Substitutions in a nanobody against a bacterial nucleotidyl transferase domain

Our target is a bacterial polymerase nucleotidyl transferase domain-containing protein: MYKLCRVDIEQSGKIYEQLRELANLLKSEHKVNKVYLYGSFARGDFNEGSDIDLIIVGEFQGKMPQRIKKIFDLTSLPVEPLVYTEAEFEQMKQRPFLKQVLATAKEL

Our starting binder is this nanobody, numbered sequentially along its chain: QVQLVESGGALVQPGGSLRLSCAASGFTIKGKGLRWYRQAPGKEREWVAGMIRKGGIISYEDSVKGRFTISRDDARNTVYLQMNSLKPEDTAVYYCNVGSLSGYWGQGTQVTVSS

The two are predicted to dock like this:
Amino acid sequence: MYKLCRVDIEQSGKIYEQLRELANLLKSEHKVNKVYLYGSFARGDFNEGSDIDLIIVGEFQGKMPQRIKKIFDLTSLPVEPLVYTEAEFEQMKQRPFLKQVLATAKEL
Amino acid sequence: QVQLVESGGALVQPGGSLRLSCAASGFTIKGKGLRWYRQAPGKEREWVAGMIRKGGIISYEDSVKGRFTISRDDARNTVYLQMNSLKPEDTAVYYCNVGSLSGYWGQGTQVTVSS
Repeated sequence: MYKLCRVDIEQSGKIYEQLRELANLLKSEHKVNKVYLYGSFARGDFNEGSDIDLIIVGEFQGKMPQRIKKIFDLTSLPVEPLVYTEAEFEQMKQRPFLKQVLATAKEL
Repeated sequence: QVQLVESGGALVQPGGSLRLSCAASGFTIKGKGLRWYRQAPGKEREWVAGMIRKGGIISYEDSVKGRFTISRDDARNTVYLQMNSLKPEDTAVYYCNVGSLSGYWGQGTQVTVSS
């Protein structure tokens, strides 16, 4: 049975707490340097159907699918993770996508 | 109202196939990430497959890679999980999740693989 949903301050605060906990876990146990929140959750205009947009930068092996798998193993929140090595991030942060994203992103 | 309804679960023999469906209503799945999870009795829920909206990158849990395929039909507002070469270890309730905040899960659909 689905509850009637309305956004309230306690529910949204819980989501941000869970995101900070995820960021802390990533940094402390998974060799992550930076976690950026962007999109609707960074702007504060998210809704029930929104994805949580994350940029994760750190030491990673393998291709993007394997890196994303690691994130999905750590959280059931509806995250949309893009996972870069530090080298990839430095190379790509001047490209239009990351440049636009980072202009309004919030570091966790 | 917003709903996710999983269906297609059944009892099948090892080596069999099933196609799970997840119909969304009250919102559109277009432009959102898609995920499948499963939960076996006495175990924690585990992620099975995911498709992020950025570039459509698809990831699978290692034990299902090569056997399961996640897909979407935006016109029908439905997510699919094609499951081939099913094993007893795949027995679980399967749940889909589409770009939803916490607490927004369907009822799940039971998959049982047994001879």

Every structure and change in binding here is computed, not measured.

Design 1. We change the binder's isoleucine 52 to threonine, isoleucine 58 to methionine and serine 100 to threonine. In CDR2, Ile52 rests against the target's Ile68, Phe72 and Glu80; the other two only graze the target. Predicted affinity decreases relative to the starting design, which stays the running best. No reliable pose emerges to explain why.

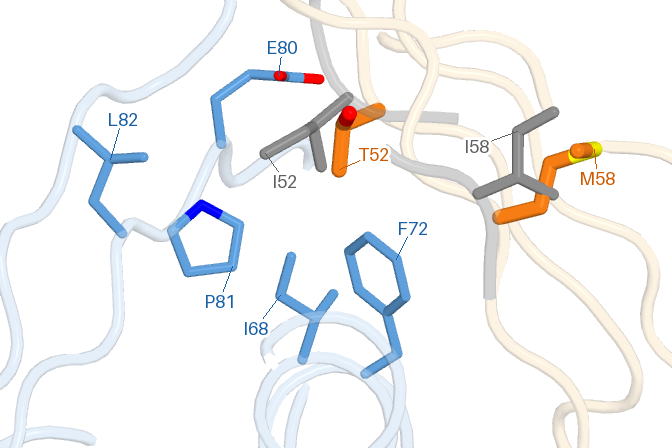
Isoleucine 52 to threonine and isoleucine 58 to methionine near target Ile68, Phe72 and Glu80, with old side chains gray, new ones orange and target residues blue. In every panel, a dashed line is a polar contact in that particular model; a bond that most other predictions lack is treated as absent in the text.

Design 2. We change glycine 99 to lysine in CDR3, where the glycine skims the target's Glu48 to Asp51 loop and Pro78. Introducing lysine lowers predicted affinity, so we drop it. The pose is uncertain, but a long, charged side chain may fit poorly here.

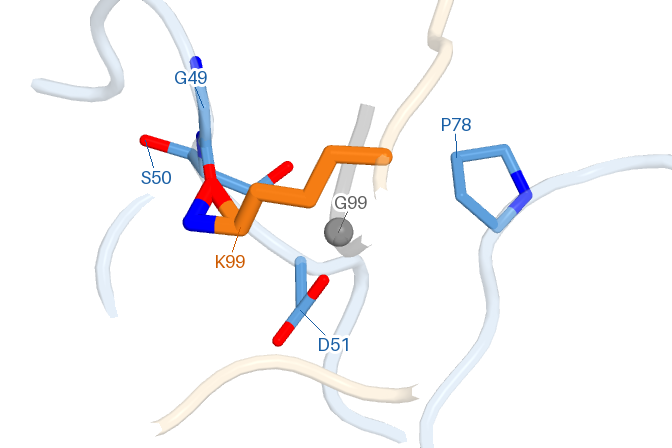
Glycine 99 to lysine, with target Gly49, Ser50, Asp51 and Pro78.

Design 3. Next is methionine 51 to arginine, at a CDR2 position that only brushes target Glu80. The variant shows essentially unchanged predicted binding and is not kept. Arginine also just brushes Glu80, so its charge apparently goes unused. Elsewhere, binder Tyr37 and Leu101 lose some contact.

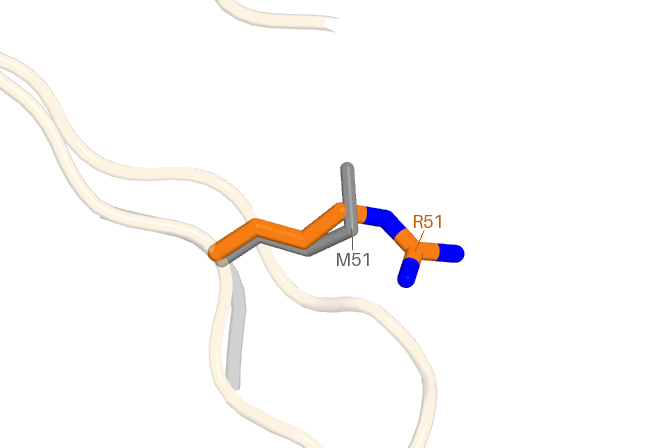
Methionine 51 to arginine, with no target residue close enough to draw.

Design 4. We combine lysine 30 to serine, isoleucine 52 to threonine and glycine 99 to valine. Lys30, in CDR1, has no lasting contact, Ile52 meets target Ile68, Phe72 and Glu80, and Gly99 skims target Pro78 and the Glu48 loop. This binder is predicted to stick far better and becomes the running best.

Ser30 stays clear, Thr52 keeps only target Ile68, and Val99 settles against target Pro78. Binder Ser100 and Leu101 gain contacts with target Gly49 and Ser50, while Lys32, Gly33 and Arg35 give some up. Valine may help seat CDR3, though no substitution is isolated.

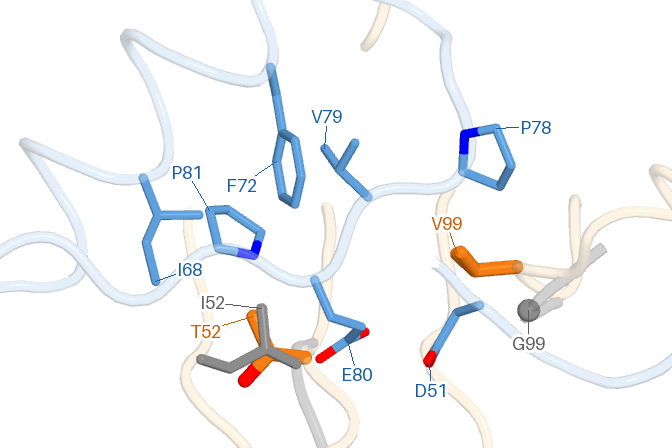
Isoleucine 52 to threonine and glycine 99 to valine, with target Ile68, Phe72 and Pro78.

Design 5. We change lysine 54 to phenylalanine in CDR2. The lysine lies against and hydrogen-bonds to target Tyr38, forms a salt bridge with target Asp53, and bonds through its backbone to target Glu80. Predicted affinity falls sharply against the running best, and we keep lysine. There is no dependable pose, but a ring with no charge or donor probably suits this polar site badly.

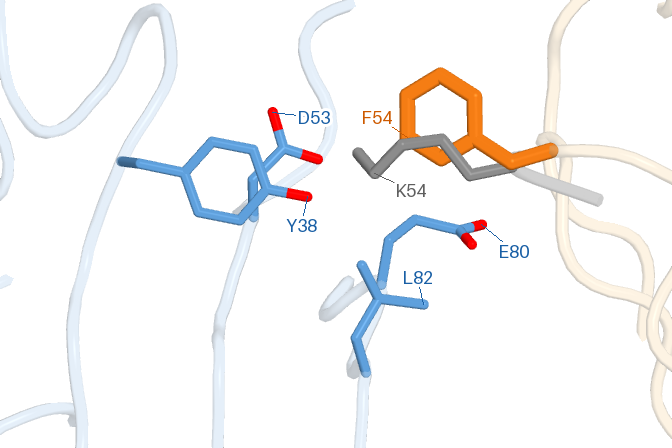
Lysine 54 to phenylalanine, with target Tyr38, Asp53, Glu80 and Leu82.

Design 6. We try threonine 52 to asparagine, serine 59 to tyrosine and leucine 101 to histidine. Thr52 touches target Ile68, and Ser59 target Pro65. Leu101 nestles among the target's Phe41, Phe46 and Ile52, pairing its backbone with target Glu48 and Ser50. Introducing these greatly reduces predicted affinity, and none is kept. The pose is unresolved; polar histidine in a greasy pocket is one possible cause.

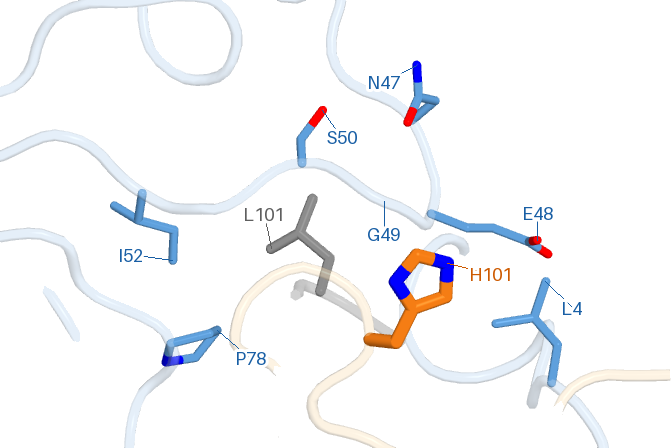
Leucine 101 to histidine, laid onto the earlier design's pose, with target Glu48, Ser50 and Ile52.

Design 7. Now serine 100, which lies against target Gly49, goes to tyrosine alone. The variant shows much poorer predicted binding, so serine stays. We get no trustworthy pose, though a large ring may crowd the meeting of the two loops.

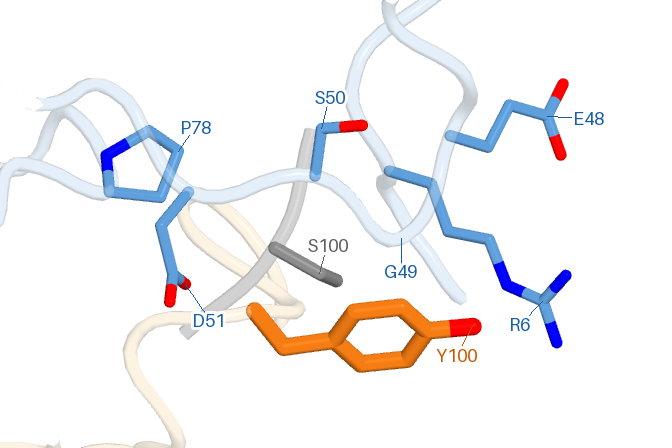
Serine 100 to tyrosine, with target Glu48, Gly49 and Ser50.

Design 8. We change threonine 52 to leucine, arginine 53 to serine and serine 100 to lysine. Thr52 and Ser100 touch target Ile68 and Gly49, while Arg53 forms salt bridges with target Asp51 and Asp53 and holds target Glu80. This binder is predicted to stick far worse than the running best and is discarded.

Leu52 adds target Glu80 and Pro81, and Lys100 keeps Gly49. Ser53 hydrogen-bonds to Glu80, but the salt bridges vanish, plausibly the main cost.

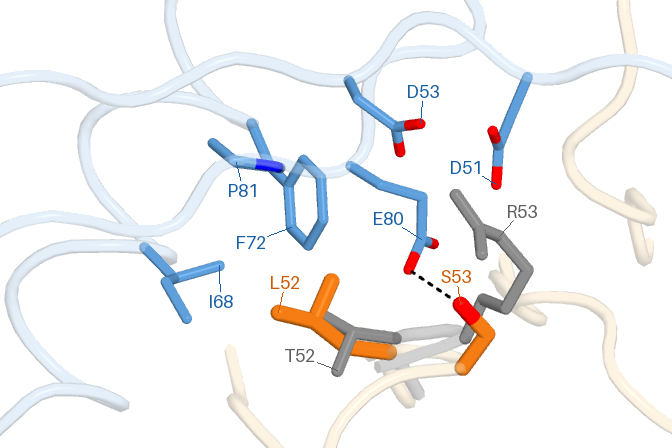
Threonine 52 to leucine and arginine 53 to serine, with target Asp51, Asp53, Ile68 and Glu80.

Design 9. We change lysine 32 to leucine, methionine 51 to histidine and tyrosine 104 to glycine. Lys32 hydrogen-bonds to the target's Gly49 backbone; Met51 and Tyr104 hardly reach target Glu80 and Glu48. Predicted affinity drops steeply, and the running best stands. Leucine's side chain cannot donate a hydrogen bond, but without a settled pose the cause remains open.

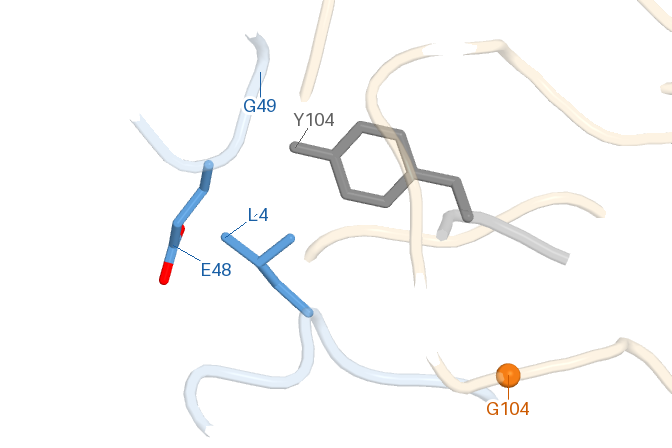
Tyrosine 104 to glycine, laid onto the earlier design's pose, with target Leu4, Glu48 and Gly49.

Design 10. Within CDR3, we change valine 99 to alanine, serine 100 to lysine and serine 102 to glycine. These touch target Pro78, Gly49 and Glu48 respectively, Ser102 hydrogen-bonding through both backbone and side chain. Introducing the set strongly decreases predicted affinity, so we leave it behind. No convincing pose shows which substitution matters.

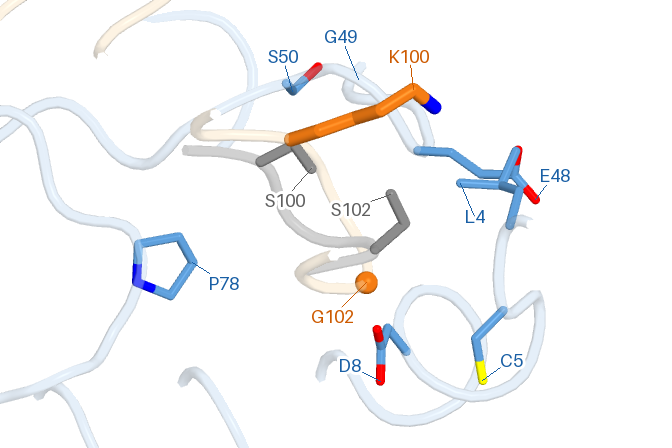
Serine 102 to glycine and serine 100 to lysine, laid onto the earlier design's pose, with target Glu48, Gly49 and Ser50.

Design 11. We try arginine 53 to tyrosine, lysine 54 to valine and glycine 103 to arginine. Arg53 and Lys54 engage the target's Asp51, Asp53 and Glu80 patch, while Gly103 has no stable contact. The variant shows far poorer predicted binding and is dropped.

Tyr53 retains only a backbone bond to target Glu80, Val54 leans on target Leu82, and Arg103 grazes target Ser76 to Pro78. The acidic patch probably misses its positive partners.

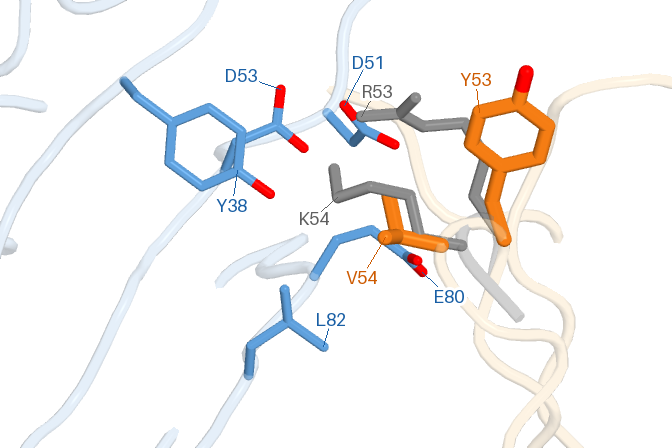
Lysine 54 to valine and arginine 53 to tyrosine, with target Tyr38, Asp51, Asp53 and Glu80.

Design 12. We change threonine 52 to asparagine, isoleucine 57 to tryptophan and leucine 101 to tryptophan. Thr52 touches target Ile68, Ile57 covers target Met64, Pro65 and Ile68, and Leu101 occupies the target's Phe41 pocket. This binder is predicted to stick much worse, and we keep nothing. The tryptophans may be too bulky, but there is no firm pose to check.

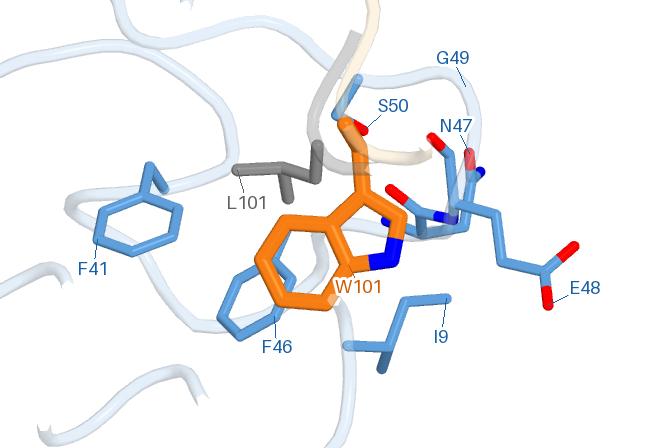
Leucine 101 to tryptophan, laid onto the earlier design's pose, with target Phe41, Phe46 and Glu48.

Design 13. We change isoleucine 57 to tyrosine, where CDR2 meets the target helix at Met64, Pro65 and Ile68. Predicted affinity increases, making this the running best. Tyrosine touches the same residues, so the gain likely reflects a broad ring covering this nonpolar surface more fully.

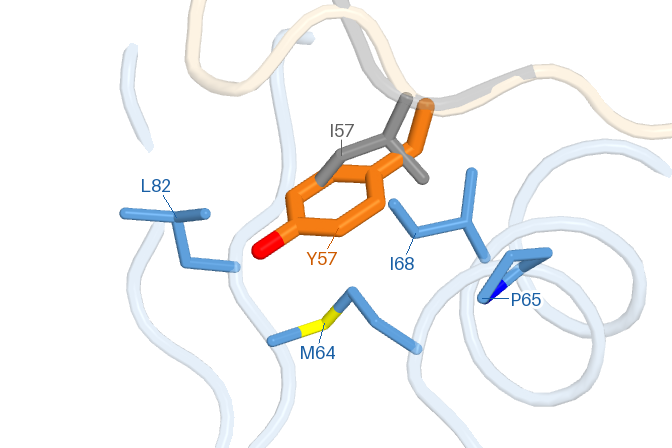
Isoleucine 57 to tyrosine, with target Met64, Pro65 and Ile68.

Design 14. We combine arginine 35 to lysine, glycine 50 to isoleucine and arginine 53 to threonine. Arg35 lies against target Phe72 and hydrogen-bonds to the target backbone at Leu77 and Val79. Gly50 grazes Phe72, and Arg53 bridges the target's aspartates. Introducing these cuts predicted affinity severely, and the running best holds.

Ile50 now meets Phe72, but Lys35 scarcely does and loses the backbone bonds. Thr53 holds target Glu80 without the salt bridges. New contacts from binder Trp47 and Lys54 apparently cannot compensate.

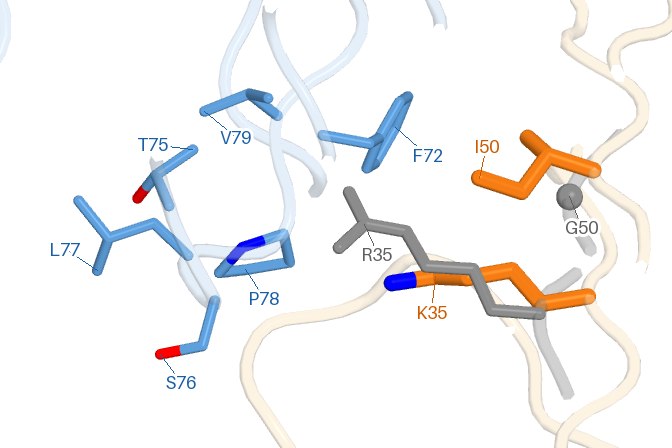
Arginine 35 to lysine and glycine 50 to isoleucine, with target Phe72, Leu77 and Val79.

Design 15. We change phenylalanine 27 to methionine, serine 102 to glycine and glycine 103 to alanine. Only Ser102 has a lasting target contact, with Glu48. The variant shows better predicted binding and becomes the running best.

Met27 and Ala103 stay clear of the target. Gly102 keeps the backbone pairing with Glu48, and binder Ser100 gains a hydrogen bond to that residue's backbone. CDR3 may sit more favorably, though we cannot credit one substitution. Gly102 also appeared in design 10, so context matters.

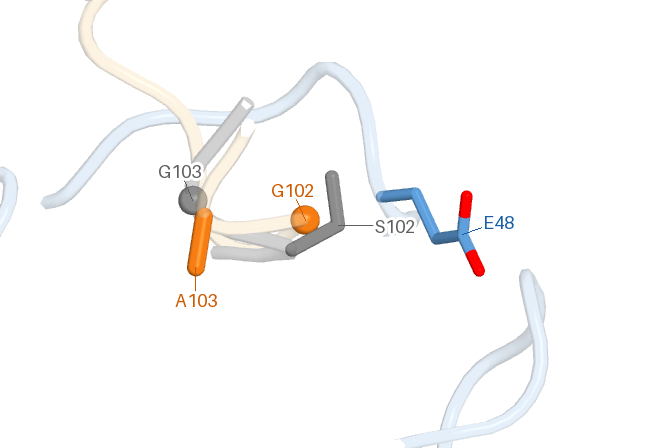
Serine 102 to glycine and glycine 103 to alanine, with target Glu48.

Design 16. We try arginine 53 to serine, valine 99 to alanine and serine 100 to lysine. Arg53 bridges target Asp51 and Asp53, Val99 meets target Pro78, and Ser100 bonds to the target's Glu48 backbone. This binder is predicted to stick far worse than the running best, which we retain.

Ser53 loses the salt bridges, Ala99 only skims Pro78, and Lys100 loses the hydrogen bond. Each loss could contribute.

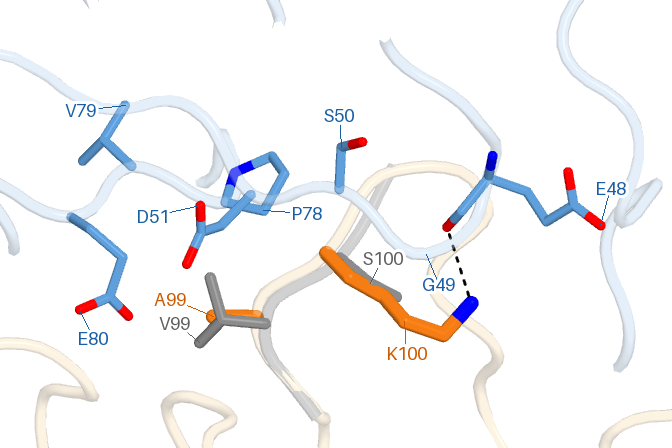
Serine 100 to lysine and valine 99 to alanine, with target Glu48, Gly49 and Pro78.

Design 17. We change threonine 52 to leucine, serine 100 to histidine and tyrosine 104 to lysine. Thr52 touches target Ile68, while Ser100 and Tyr104 both hydrogen-bond to target Glu48. Predicted affinity decreases, and we keep the running best.

Leu52 adds target Phe72, Glu80 and Pro81, and His100 preserves serine's contacts. However, Lys104 lets go of Glu48, and binder Asp62 loses its salt bridge to target Lys69. Those losses may outweigh the extra packing.

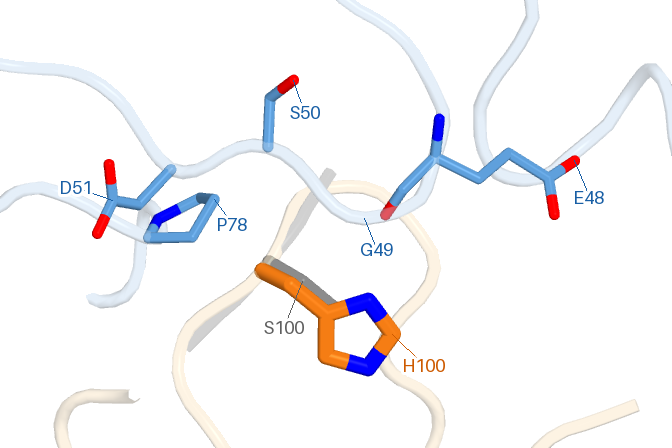
Serine 100 to histidine, with target Glu48, Gly49 and Ser50.

Design 18. We change serine 59 to phenylalanine, serine 100 to alanine and leucine 101 to tryptophan. The serines hydrogen-bond to the target backbone at Pro65 and Glu48, and Leu101 fills its pocket. Introducing these lowers predicted affinity greatly, so none goes forward.

Phe59 spreads over target Ile68, Lys69 and Phe72, and Trp101 reaches target Val7, Gln11 and Ile15. Yet both serine bonds disappear, as does position 101's backbone pairing with Glu48. Added bulk seems a poor trade for them.

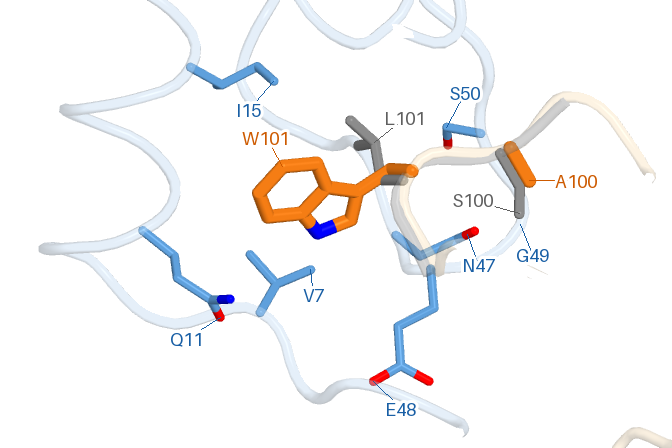
Leucine 101 to tryptophan and serine 100 to alanine, with target Val7, Gln11, Ile15 and Glu48.

Design 19. We change arginine 53 to histidine, tyrosine 57 to leucine and glycine 102 to lysine. Arg53 bridges the target's aspartates, Tyr57 covers its Met64 helix, and Gly102 pairs with its Glu48 backbone. The variant shows much poorer predicted binding and is set aside.

Lys102 keeps that pairing, but His53 offers a hydrogen bond to target Asp51 in place of the salt bridges, and Leu57 loses target Pro65. Weaker charge pairing and coverage are likely causes.

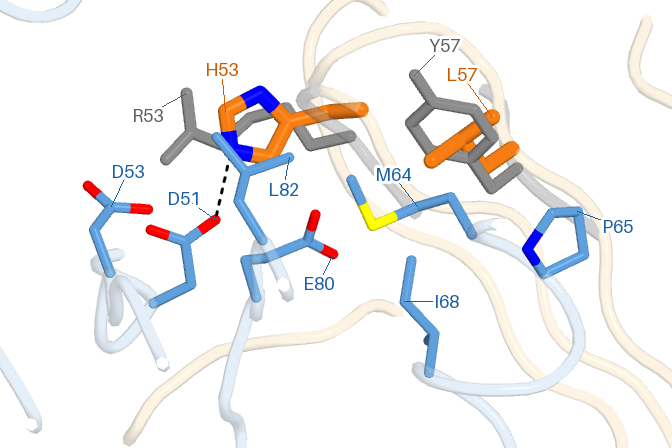
Arginine 53 to histidine and tyrosine 57 to leucine, with target Asp51, Asp53, Met64 and Pro65.

The overall best is design 15, with a confidently modelled interface and far better predicted binding than the start. It carries Met27, Ser30, Thr52, Tyr57, Val99, Gly102 and Ala103: QVQLVESGGALVQPGGSLRLSCAASGMTISGKGLRWYRQAPGKEREWVAGMTRKGGYISYEDSVKGRFTISRDDARNTVYLQMNSLKPEDTAVYYCNVVSLGAYWGQGTQVTVSS

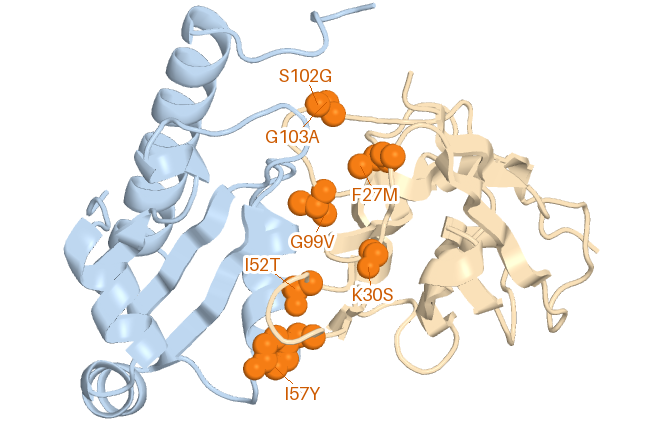
The final complex, target pale blue and binder pale orange, with side chains that differ from the start as orange spheres.

So what does this target want? At its acidic Asp51, Asp53 and Glu80 patch, the predictions favor arginine at binder position 53, with lysine at 54 beside target Tyr38. Every design replacing either fares much worse, although only 54 is tested alone.

Along the target helix, they favor tyrosine at binder 57, the one gain traced to a single substitution. The best design also has compact threonine at 52, serine at 59 bonding to the target backbone, and Trp47 and Asp62 meeting target Lys69. Binder Arg35 holds the target backbone at Leu77 and Val79.

In CDR3, they favor valine at 99 against target Pro78, small, polar serine at 100, and leucine at 101 in the target's Phe41 and Phe46 pocket. Backbone bonds from 101 and 102, along with Tyr104, secure the target's Glu48 loop.

The predictions argue against lysine at 99, tyrosine at 100 and phenylalanine at 54 and, less directly, against histidine or tryptophan at 101, or trading salt bridges and hydrogen bonds for more packing.